# Designing a nanobody against the ribose-binding protein RbsB

The target is RbsB, the periplasmic ribose-binding protein of *Klebsiella pneumoniae*, in a form that may be only one domain: MVFVGSDERESGTLQMEALAKLANYKGNVAIMIGNLTDAGALQRTKDVEQVVAKYPAMKVVQKQPANYSRSEGMDLMQNWTGNGEAIDIVAANNDEMAIGAAMALEKSQKKLLIGGSTPPRTG

The binder is a nanobody, a single antibody domain, numbered here sequentially along its chain: QVQLQESGGGLVQAGGSLRLSCAASGRTFSIDTMGWFRQAPGKEREFVAAVSWSDGSTYNADSVKGRFTISRDNAKNTVSLQMNSLKPEDTAVYYCAARLKDYWALGGSAYWGQGTQVTVSS

A model of the two together, with the target as the first chain:
């Protein structure tokens, strides 16, 4: 597992461009939405989708709310992995949901890029 | 389904040029982005360039910026890659890729060609 954060003050564009570069512009993207009634979360999600749309080997395969919650991010990631979803990149609107996703993968040997509000880290 | 067929690969001396083409056929009306990746032996497949089907915007990897130009021909459903100032490190199999729109708000499907070999001799 590789945890990669993003600054939550950045637009979804900057977050997703950093993740795309680390993923060598390929892979399946899952988006964790902060809150469906939050215009900022919706705009960041749209920004992520617009970046993914640039690159023919990337696609969004899941887009679900986790309500800025660490525990809901963990539950959502567990659901995705339990259903056998082919996910390579998780773009979360904030660090709490990204941390939750990382916690869900702690015992897994899967290699995923996970982005939140902390700048991306390699390796 | 969409089928992609690359052409234009070959052997060229360093400093030379090649033009690759990729023709799309099948259900091409939903293509939203096409582009090129390459893979050298023992390395991961890496992004080279992409073009948006709707507005023609182009995107290049840093390693080829200023040397490679991607373009599209809407009438022929073709994307081309003009490769100038070629270097031995550009030697690879070049793959065409396309992504189709997702009309239901989920991610679209990605399709790949079979690849065309480009070899740049010193």
């Amino acid at each position: 597992m590789v945890f990669v954060g993003s600054d939550e003050r950045e637009s979804g564009t900057l977050q997703m461009e950093a993740l795309a570069k680390l993923a060598n512009y390929k892979g399946n993207v899952a988006i964790m939405i902060g809150n469906l009634t939050d215009a900022g979360a919706l705009q960041r999600t749209k920004d992520v989708e617009q970046v993914v749309a640039k690159y023919p080997a990337m696609k969004v395969v899941q887009k679900q709310p986790a309500n800025y919650s660490r525990s809901e991010g963990m539950d959502l990631m567990q659901n995705w992995t339990g259903n056998g979803e082919a996910i390579d990149i998780v773009a979360a609107n904030n660090d709490e949901m990204a941390i939750g996703a990382a916690m869900a993968l702690e015992k897994s040997q899967k290699k995923l890029l996970i982005g939140g509000s902390t700048p991306p880290r390699t390796g | 389904q969409v089928q992609l067929q690359e052409s234009g690969g070959g052997l060229v001396q360093a400093g030379g040029s090649l033009r690759l083409s990729c023709a799309a056929s099948g259900r091409t009306f939903s293509i939203d982005t096409m582009g090129w990746f390459r893979q050298a032996p023992g390395k991961e497949r890496e992004f080279v360039a992409a073009v948006s089907w709707s507005d023609g915007s182009t995107y290049n990897a840093d390693s080829v910026k200023g040397r490679f130009t991607i373009s599209r021909d809407n009438a022929k459903n073709t994307v081309s890659l003009q490769m100038n100032s070629l270097k031995p490190e550009d030697t690879a199999v070049y793959y065409c890729a396309a992504r189709l729109k997702d009309y239901w708000a989920l991610g679209g499907s990605a399709y790949w060609g079979q690849g065309t070999q480009v070899t740049v001799s010193s």

RbsB captures ribose in the periplasm and hands it to a membrane importer. The site lies mainly on one continuous stretch of the target, from a helix (Glu49, Val52, Ala53, Lys54) through a loop (Tyr55 to Val61) to a strand (Gln62, Lys63). A second loop, Asn24 to Lys26, borders it. The surface mixes greasy residues, exposed backbone and several lysines.

In the starting design, CDR3 of the binder supplied Arg99, whose side chain hydrogen-bonded to the backbone of the target's Val52, Ala53, Tyr55 and Met58 and also packed against Ala53, Pro56 and Lys59. Binder Thr33 (CDR1) hydrogen-bonded to the backbone of Ala53 and rested on Pro56, which Ala50 (CDR2) and Ala97 (CDR3) also touched. Tyr59 (CDR2) packed on Lys54. Framework residues Phe37, Phe47 and Trp112 covered Tyr25, Tyr55, Pro56 and Ala57.

Structures and outcomes alike are model predictions; no experiment has checked any of them. Each step below altered the best design so far.

## L106Q

Next to the best design so far, the L106Q variant was predicted to bind the target equally well. Leu106, in the binder's CDR3, had only grazed the target's Val61, and Gln106 made no lasting contact at all. Little was there to lose, which probably explains the flat result. The starting design was kept.

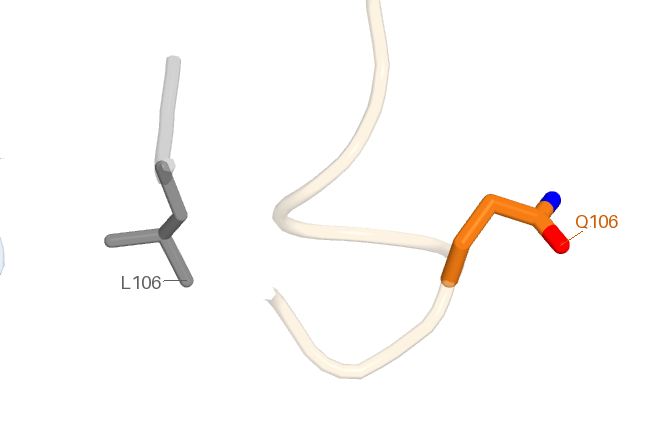
Close-up of L106Q, with the old binder laid onto the new pose; the old side chain is gray and the new one orange, and no target residue (blue in these views) is close enough to be drawn. Here and below, any dashes link polar atoms that lie close in one sampled model; the description keeps to bonds found in a majority of the models.

## R99M/G107A

The R99M/G107A pair was likely a setback. Arg99 had held the backbone of Val52, Ala53, Tyr55 and Met58, while Gly107, further along CDR3, had lightly touched Lys59 and Val61. The model could not place the variant reliably, so its new contacts are unknown. Methionine is uncharged and cannot replace arginine's hydrogen bonds, a plausible reason for the loss, though the pair does not separate the two mutations. The starting design stayed in place.

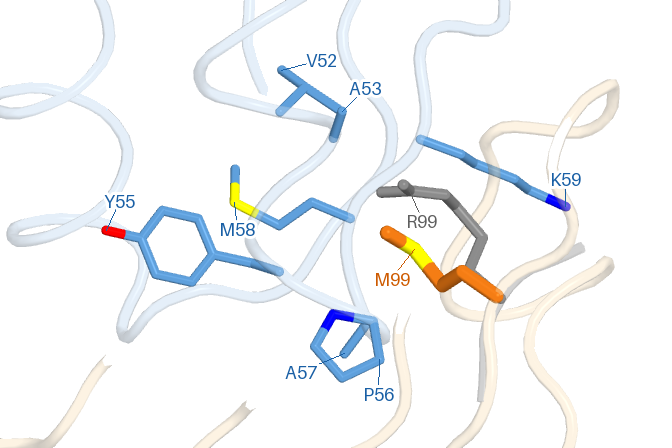
Close-up of R99M, with the variant laid onto the earlier design's pose, near target residues Val52, Ala53, Tyr55, Pro56, Ala57, Met58 and Lys59.

## R99I/G108E

Flagging R99I/G108E: probably looser than the best design so far. Arg99 again gave up its charge and its hydrogen bonds to the target's backbone, this time for a greasy, branched isoleucine. Gly108, also in CDR3, had only brushed Lys59. A glutamate there might have been expected to attract that lysine, but no dependable pose emerged to show whether it did. Losing arginine's polar contacts may have outweighed any such gain. Neither mutation was retained.

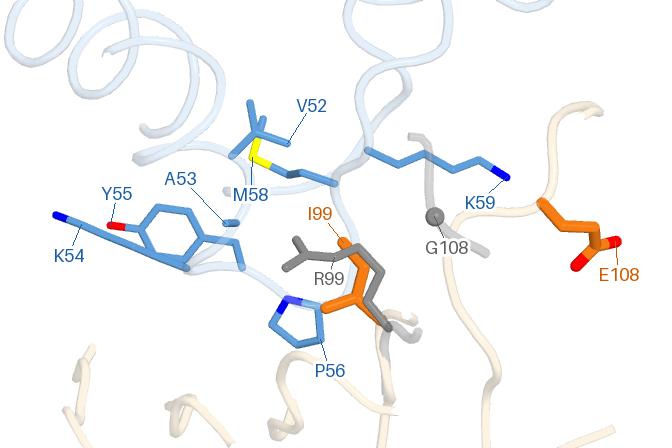
Close-up of R99I/G108E, with the variant laid onto the earlier design's pose, near target residues Val52, Ala53, Lys54, Tyr55, Pro56, Met58 and Lys59.

## A98W

Owing to A98W, the complex was predicted to weaken. Ala98 sits beside Arg99 in CDR3 and had made slight contact with the target's Pro56. Tryptophan can stack well on proline, but it is far larger than alanine, and the space here may have been too small for it. Without a reliable pose, that remains an inference. Ala98 was restored.

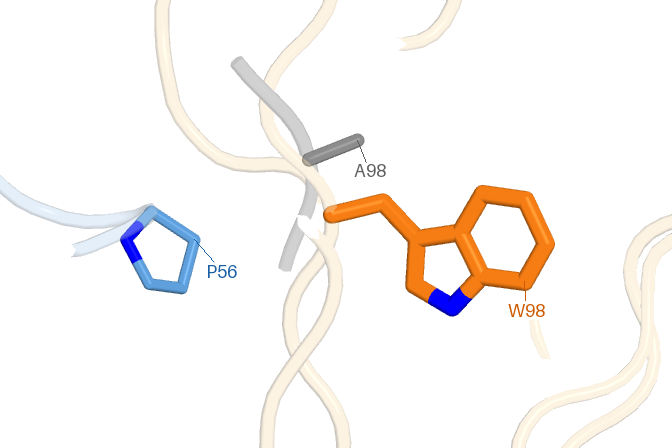
Close-up of A98W beside target residue Pro56.

## M34D/R99Y

What was modeled in this case was M34D/R99Y, and it appeared to impair binding to the target. Met34, in CDR1, had skimmed Pro56; aspartate put a charge beside that greasy residue. At position 99, tyrosine could still form a hydrogen bond, but it lacked arginine's positive charge and its capacity for several such bonds. Either change could have contributed, and the uncertain pose does not apportion the loss. Both were dropped.

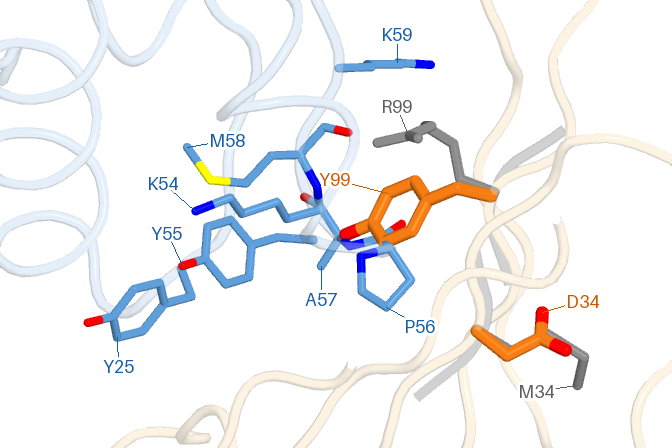
Close-up of M34D/R99Y, with the variant laid onto the earlier design's pose, near target residues Tyr25, Lys54, Tyr55, Pro56, Ala57, Met58 and Lys59.

## S109D

Next to the best design so far, the S109D variant was predicted to bind the target better. Ser109, in CDR3, had made no stable contact. Asp109 formed a salt bridge with the target's Lys59, and the pairing of opposite charges is the likely source of the gain. Elsewhere, Phe37 of the binder came to pack on Lys26, and the backbone of binder Arg45 hydrogen-bonded to the same lysine. S109D was carried forward.

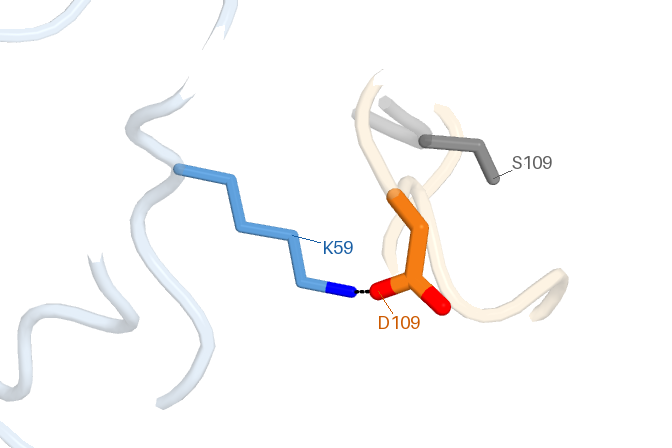
Close-up of S109D beside target residue Lys59.

## D32Y/A110V

The D32Y/A110V pair was likely a severe setback. Asp32, in CDR1, had no lasting contact with the target, whereas Ala110, in CDR3, had lightly touched Pro56 and Ala57. Both replacements were bulkier, so crowding is a possible cause. The model offered no trustworthy placement, and the contacts cannot say which mutation did the harm. The S109D design remained the reference.

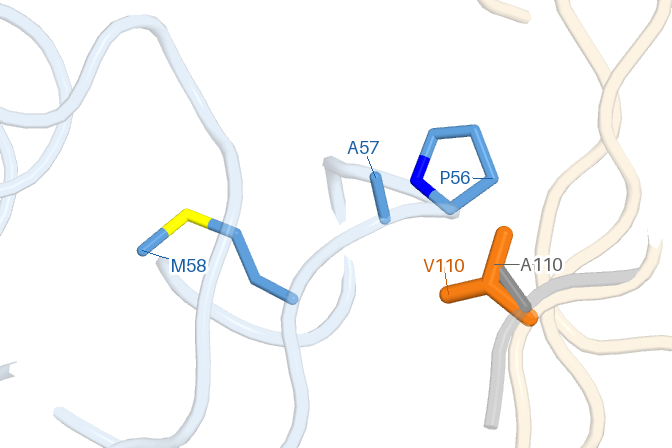
Close-up of A110V, with the variant laid onto the earlier design's pose, near target residues Pro56, Ala57 and Met58.

## G35P

Flagging G35P: probably much looser than the best design so far. Gly35, in CDR1, had just met the target's Pro56. Proline is larger than glycine and makes the chain more rigid, so it may have disturbed the binder's own loop as much as the interface. The variant's pose was too uncertain to decide between these, and glycine was kept.

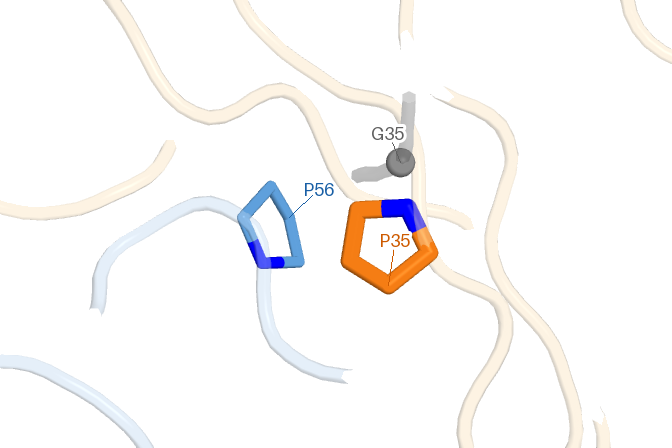
Close-up of G35P beside target residue Pro56.

## G35R

Owing to G35R, the complex was predicted to weaken sharply. The same glycine now became a long, charged arginine. Proline and arginine share little except being bigger than glycine, so a shortage of room at position 35 is the simplest reading of both results. Again no reliable pose was available to confirm it. Gly35 stayed.

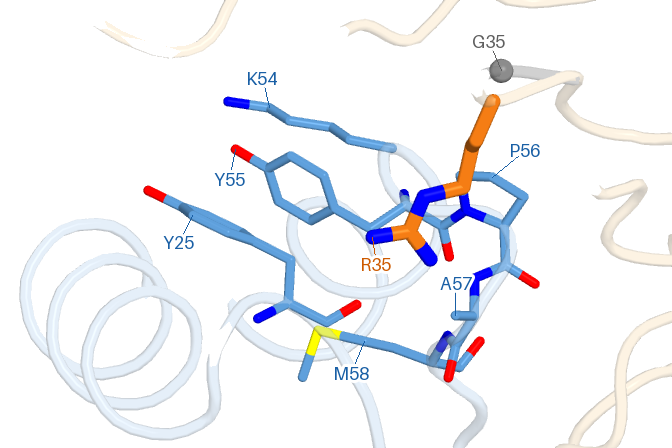
Close-up of G35R, with the variant laid onto the earlier design's pose, near target residues Tyr25, Lys54, Tyr55, Pro56, Ala57 and Met58.

## R99M/W104K

What was modeled in this case was R99M/W104K, and it appeared to impair binding to the target badly. Arg99 still held the backbone of Val52, Ala53, Tyr55 and Met58 in the S109D design, and packed on Ala53 and Pro56. Methionine could not supply those hydrogen bonds. Trp104, in CDR3, had no steady target contact, so the contacts do not show what its change to lysine contributed. Neither mutation was adopted.

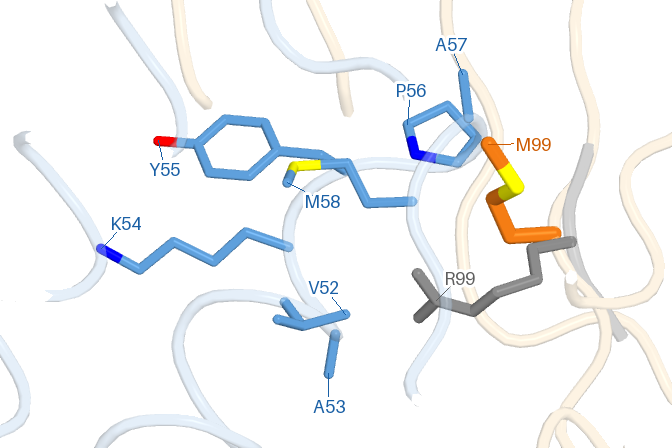
Close-up of R99M, with the variant laid onto the earlier design's pose, near target residues Val52, Ala53, Lys54, Tyr55, Pro56, Ala57 and Met58.

## G107S

Next to the best design so far, the G107S variant was predicted to bind the target equally well. Gly107 had only brushed Lys59. Ser107 packed against that lysine, and a hydrogen bond ran between the backbones of Ser107 and the target's Val60. The contacts do not explain why these additions brought no predicted benefit. Glycine was retained.

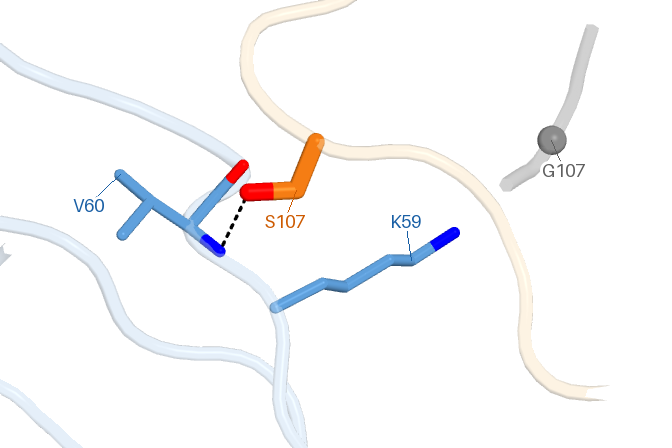
Close-up of G107S, with the old binder laid onto the new pose, near target residues Lys59 and Val60.

## T33Y

T33Y was likely a severe setback. Thr33, in CDR1, had hydrogen-bonded through its side chain to the backbone of the target's Ala53 and packed on Pro56. Tyrosine also carries a hydroxyl group, but on a much larger aromatic side chain, which may not have fitted in the space threonine filled. No dependable pose was found. Thr33 was kept.

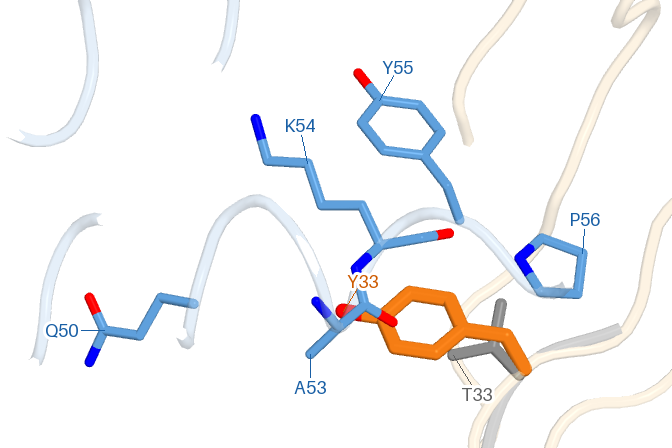
Close-up of T33Y, with the variant laid onto the earlier design's pose, near target residues Gln50, Ala53, Lys54, Tyr55 and Pro56.

## R99S

Flagging R99S: probably much looser than the best design so far. This step changed Arg99 alone, so the predicted loss belongs to that position. Serine is polar but short and uncharged, and it probably could not stand in for arginine's hydrogen bonds to the target's backbone or its packing on Ala53 and Pro56. The variant's own contacts could not be read with confidence. Arginine stayed.

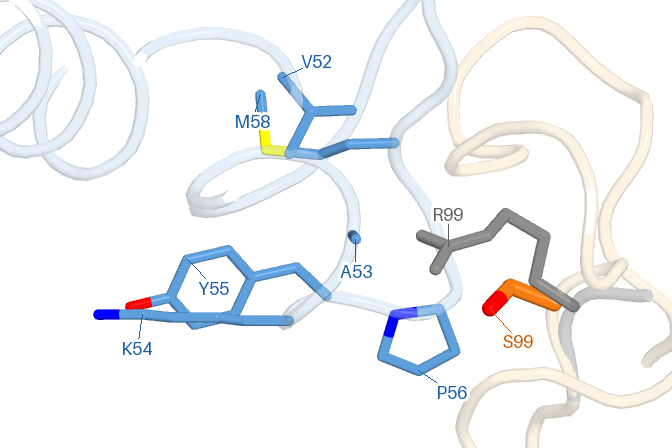
Close-up of R99S, with the variant laid onto the earlier design's pose, near target residues Val52, Ala53, Lys54, Tyr55, Pro56 and Met58.

## G107M

Owing to G107M, the complex was predicted to strengthen. Where Gly107 had merely brushed Lys59, Met107 packed on the target's Val52, Ala53, Lys59 and Val60. A long, greasy side chain suits the nonpolar part of this patch, and that added burial probably accounts for the improvement. G107M joined S109D in the best design so far.

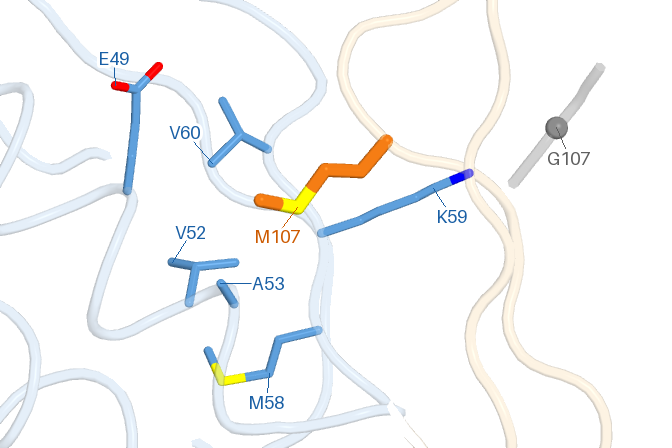
Close-up of G107M, with the old binder laid onto the new pose, near target residues Glu49, Val52, Ala53, Met58, Lys59 and Val60.

## D109Q

What was modeled in this case was D109Q, and it appeared to impair binding to the target badly. Asp109 had formed the salt bridge with Lys59; Gln109 made no lasting contact. Glutamine is polar but neutral, so the loss probably reflects the missing negative charge. Asp109 was kept, alongside Met107.

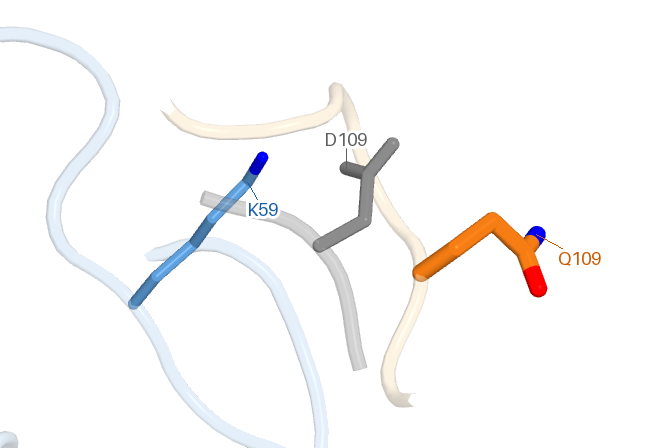
Close-up of D109Q beside target residue Lys59.

## T33V/A50S

Next to the best design so far, the T33V/A50S variant was predicted to bind the target better. Val33 lost threonine's hydrogen bond to the backbone of Ala53 but still packed on Pro56. In CDR2, Ala50 had lightly touched Lys54 and Pro56, and Ser50 now hydrogen-bonded through its side chain to the backbone of Lys54. That new bond may have offset the lost one, but the two mutations were never tested apart. Both were carried forward.

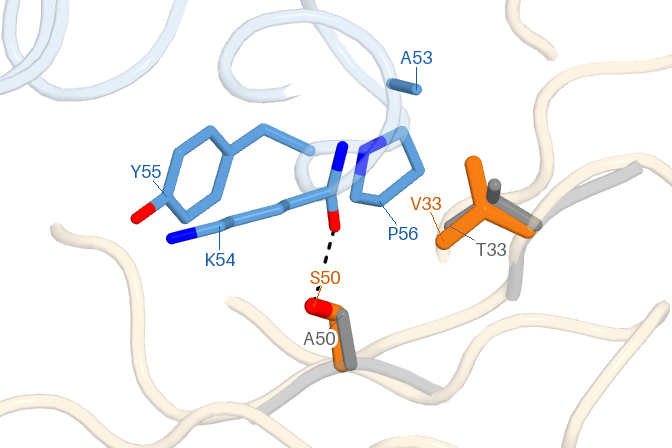
Close-up of T33V/A50S near target residues Ala53, Lys54, Tyr55 and Pro56.

## V33F/A110W

The V33F/A110W pair was likely a severe setback. Val33 had packed on the target's Pro56, and Ala110 had grazed Pro56 and Ala57. Both gave way to large aromatic residues, and excess bulk is a reasonable suspicion. With no reliable pose, the blame cannot be divided. Val33 and Ala110 remained.

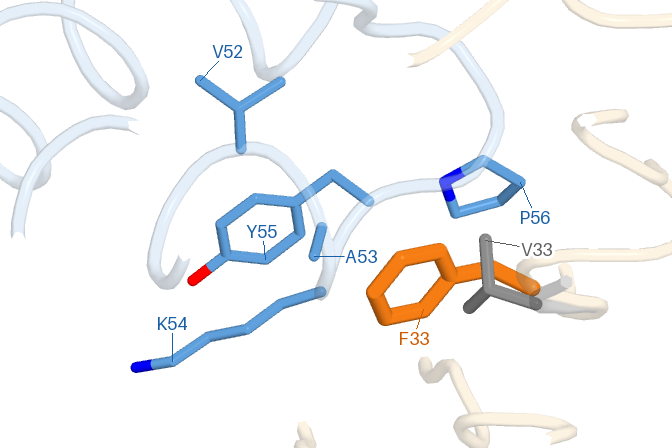
Close-up of V33F, with the variant laid onto the earlier design's pose, near target residues Val52, Ala53, Lys54, Tyr55 and Pro56.

## R99Y/G108S

Flagging R99Y/G108S: probably much looser than the best design so far. Arg99 still hydrogen-bonded to the backbone of Val52, Ala53, Tyr55 and Met58, and tyrosine, uncharged and less able to form several hydrogen bonds, was probably a poor substitute. Gly108 had only a slight contact with Lys59, and the effect of serine there cannot be separated. Neither mutation was kept.

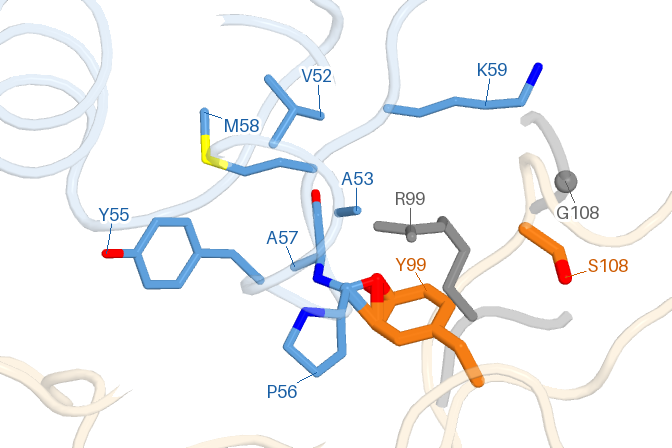
Close-up of R99Y/G108S near target residues Val52, Ala53, Tyr55, Pro56, Ala57, Met58 and Lys59.

## The final design

The overall best design carried T33V, A50S, G107M and S109D, and was predicted to bind far better than the starting design: QVQLQESGGGLVQAGGSLRLSCAASGRTFSIDVMGWFRQAPGKEREFVASVSWSDGSTYNADSVKGRFTISRDNAKNTVSLQMNSLKPEDTAVYYCAARLKDYWALMGDAYWGQGTQVTVSS

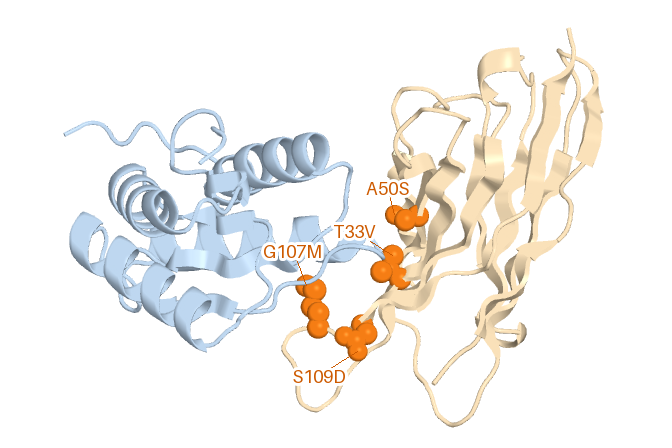
The whole final complex, with the target in pale blue, the binder in pale orange, and the side chains that differ from the start shown as orange spheres.

## What this target wants from a binder

The predictions favor keeping arginine at position 99, where its side chain hydrogen-bonds to the backbone of Val52, Ala53, Tyr55 and Met58. Serine alone was predicted to be much worse, and methionine, isoleucine and tyrosine fared badly in every pair tried.

Opposite Lys59, they favor a negative charge: aspartate at position 109 outperformed both serine and glutamine. At position 107, they favor a long, greasy side chain such as methionine over the nonpolar residues and Lys59; serine there gained contacts but no predicted advantage.

Around Pro56, modest size seems to matter. Position 35 favored glycine over both larger residues tried, and position 98 favored alanine over tryptophan. At position 33, tyrosine was predicted to be much worse, phenylalanine failed alongside another mutation, and valine was accepted together with serine at position 50. That serine's bond to the backbone of Lys54 is promising, though its separate value is unknown. Larger residues at position 110 did poorly, but only in pairs.

Position 106 looked tolerant when tested in the starting design. In the final model, however, Leu106 packed on Val60, Val61, Gln62 and Lys63, so that tolerance may no longer hold. The framework aromatics Phe37, Phe47 and Trp112, which cover Tyr25, Tyr55 and Ala57, were never varied; keeping them is the cautious choice.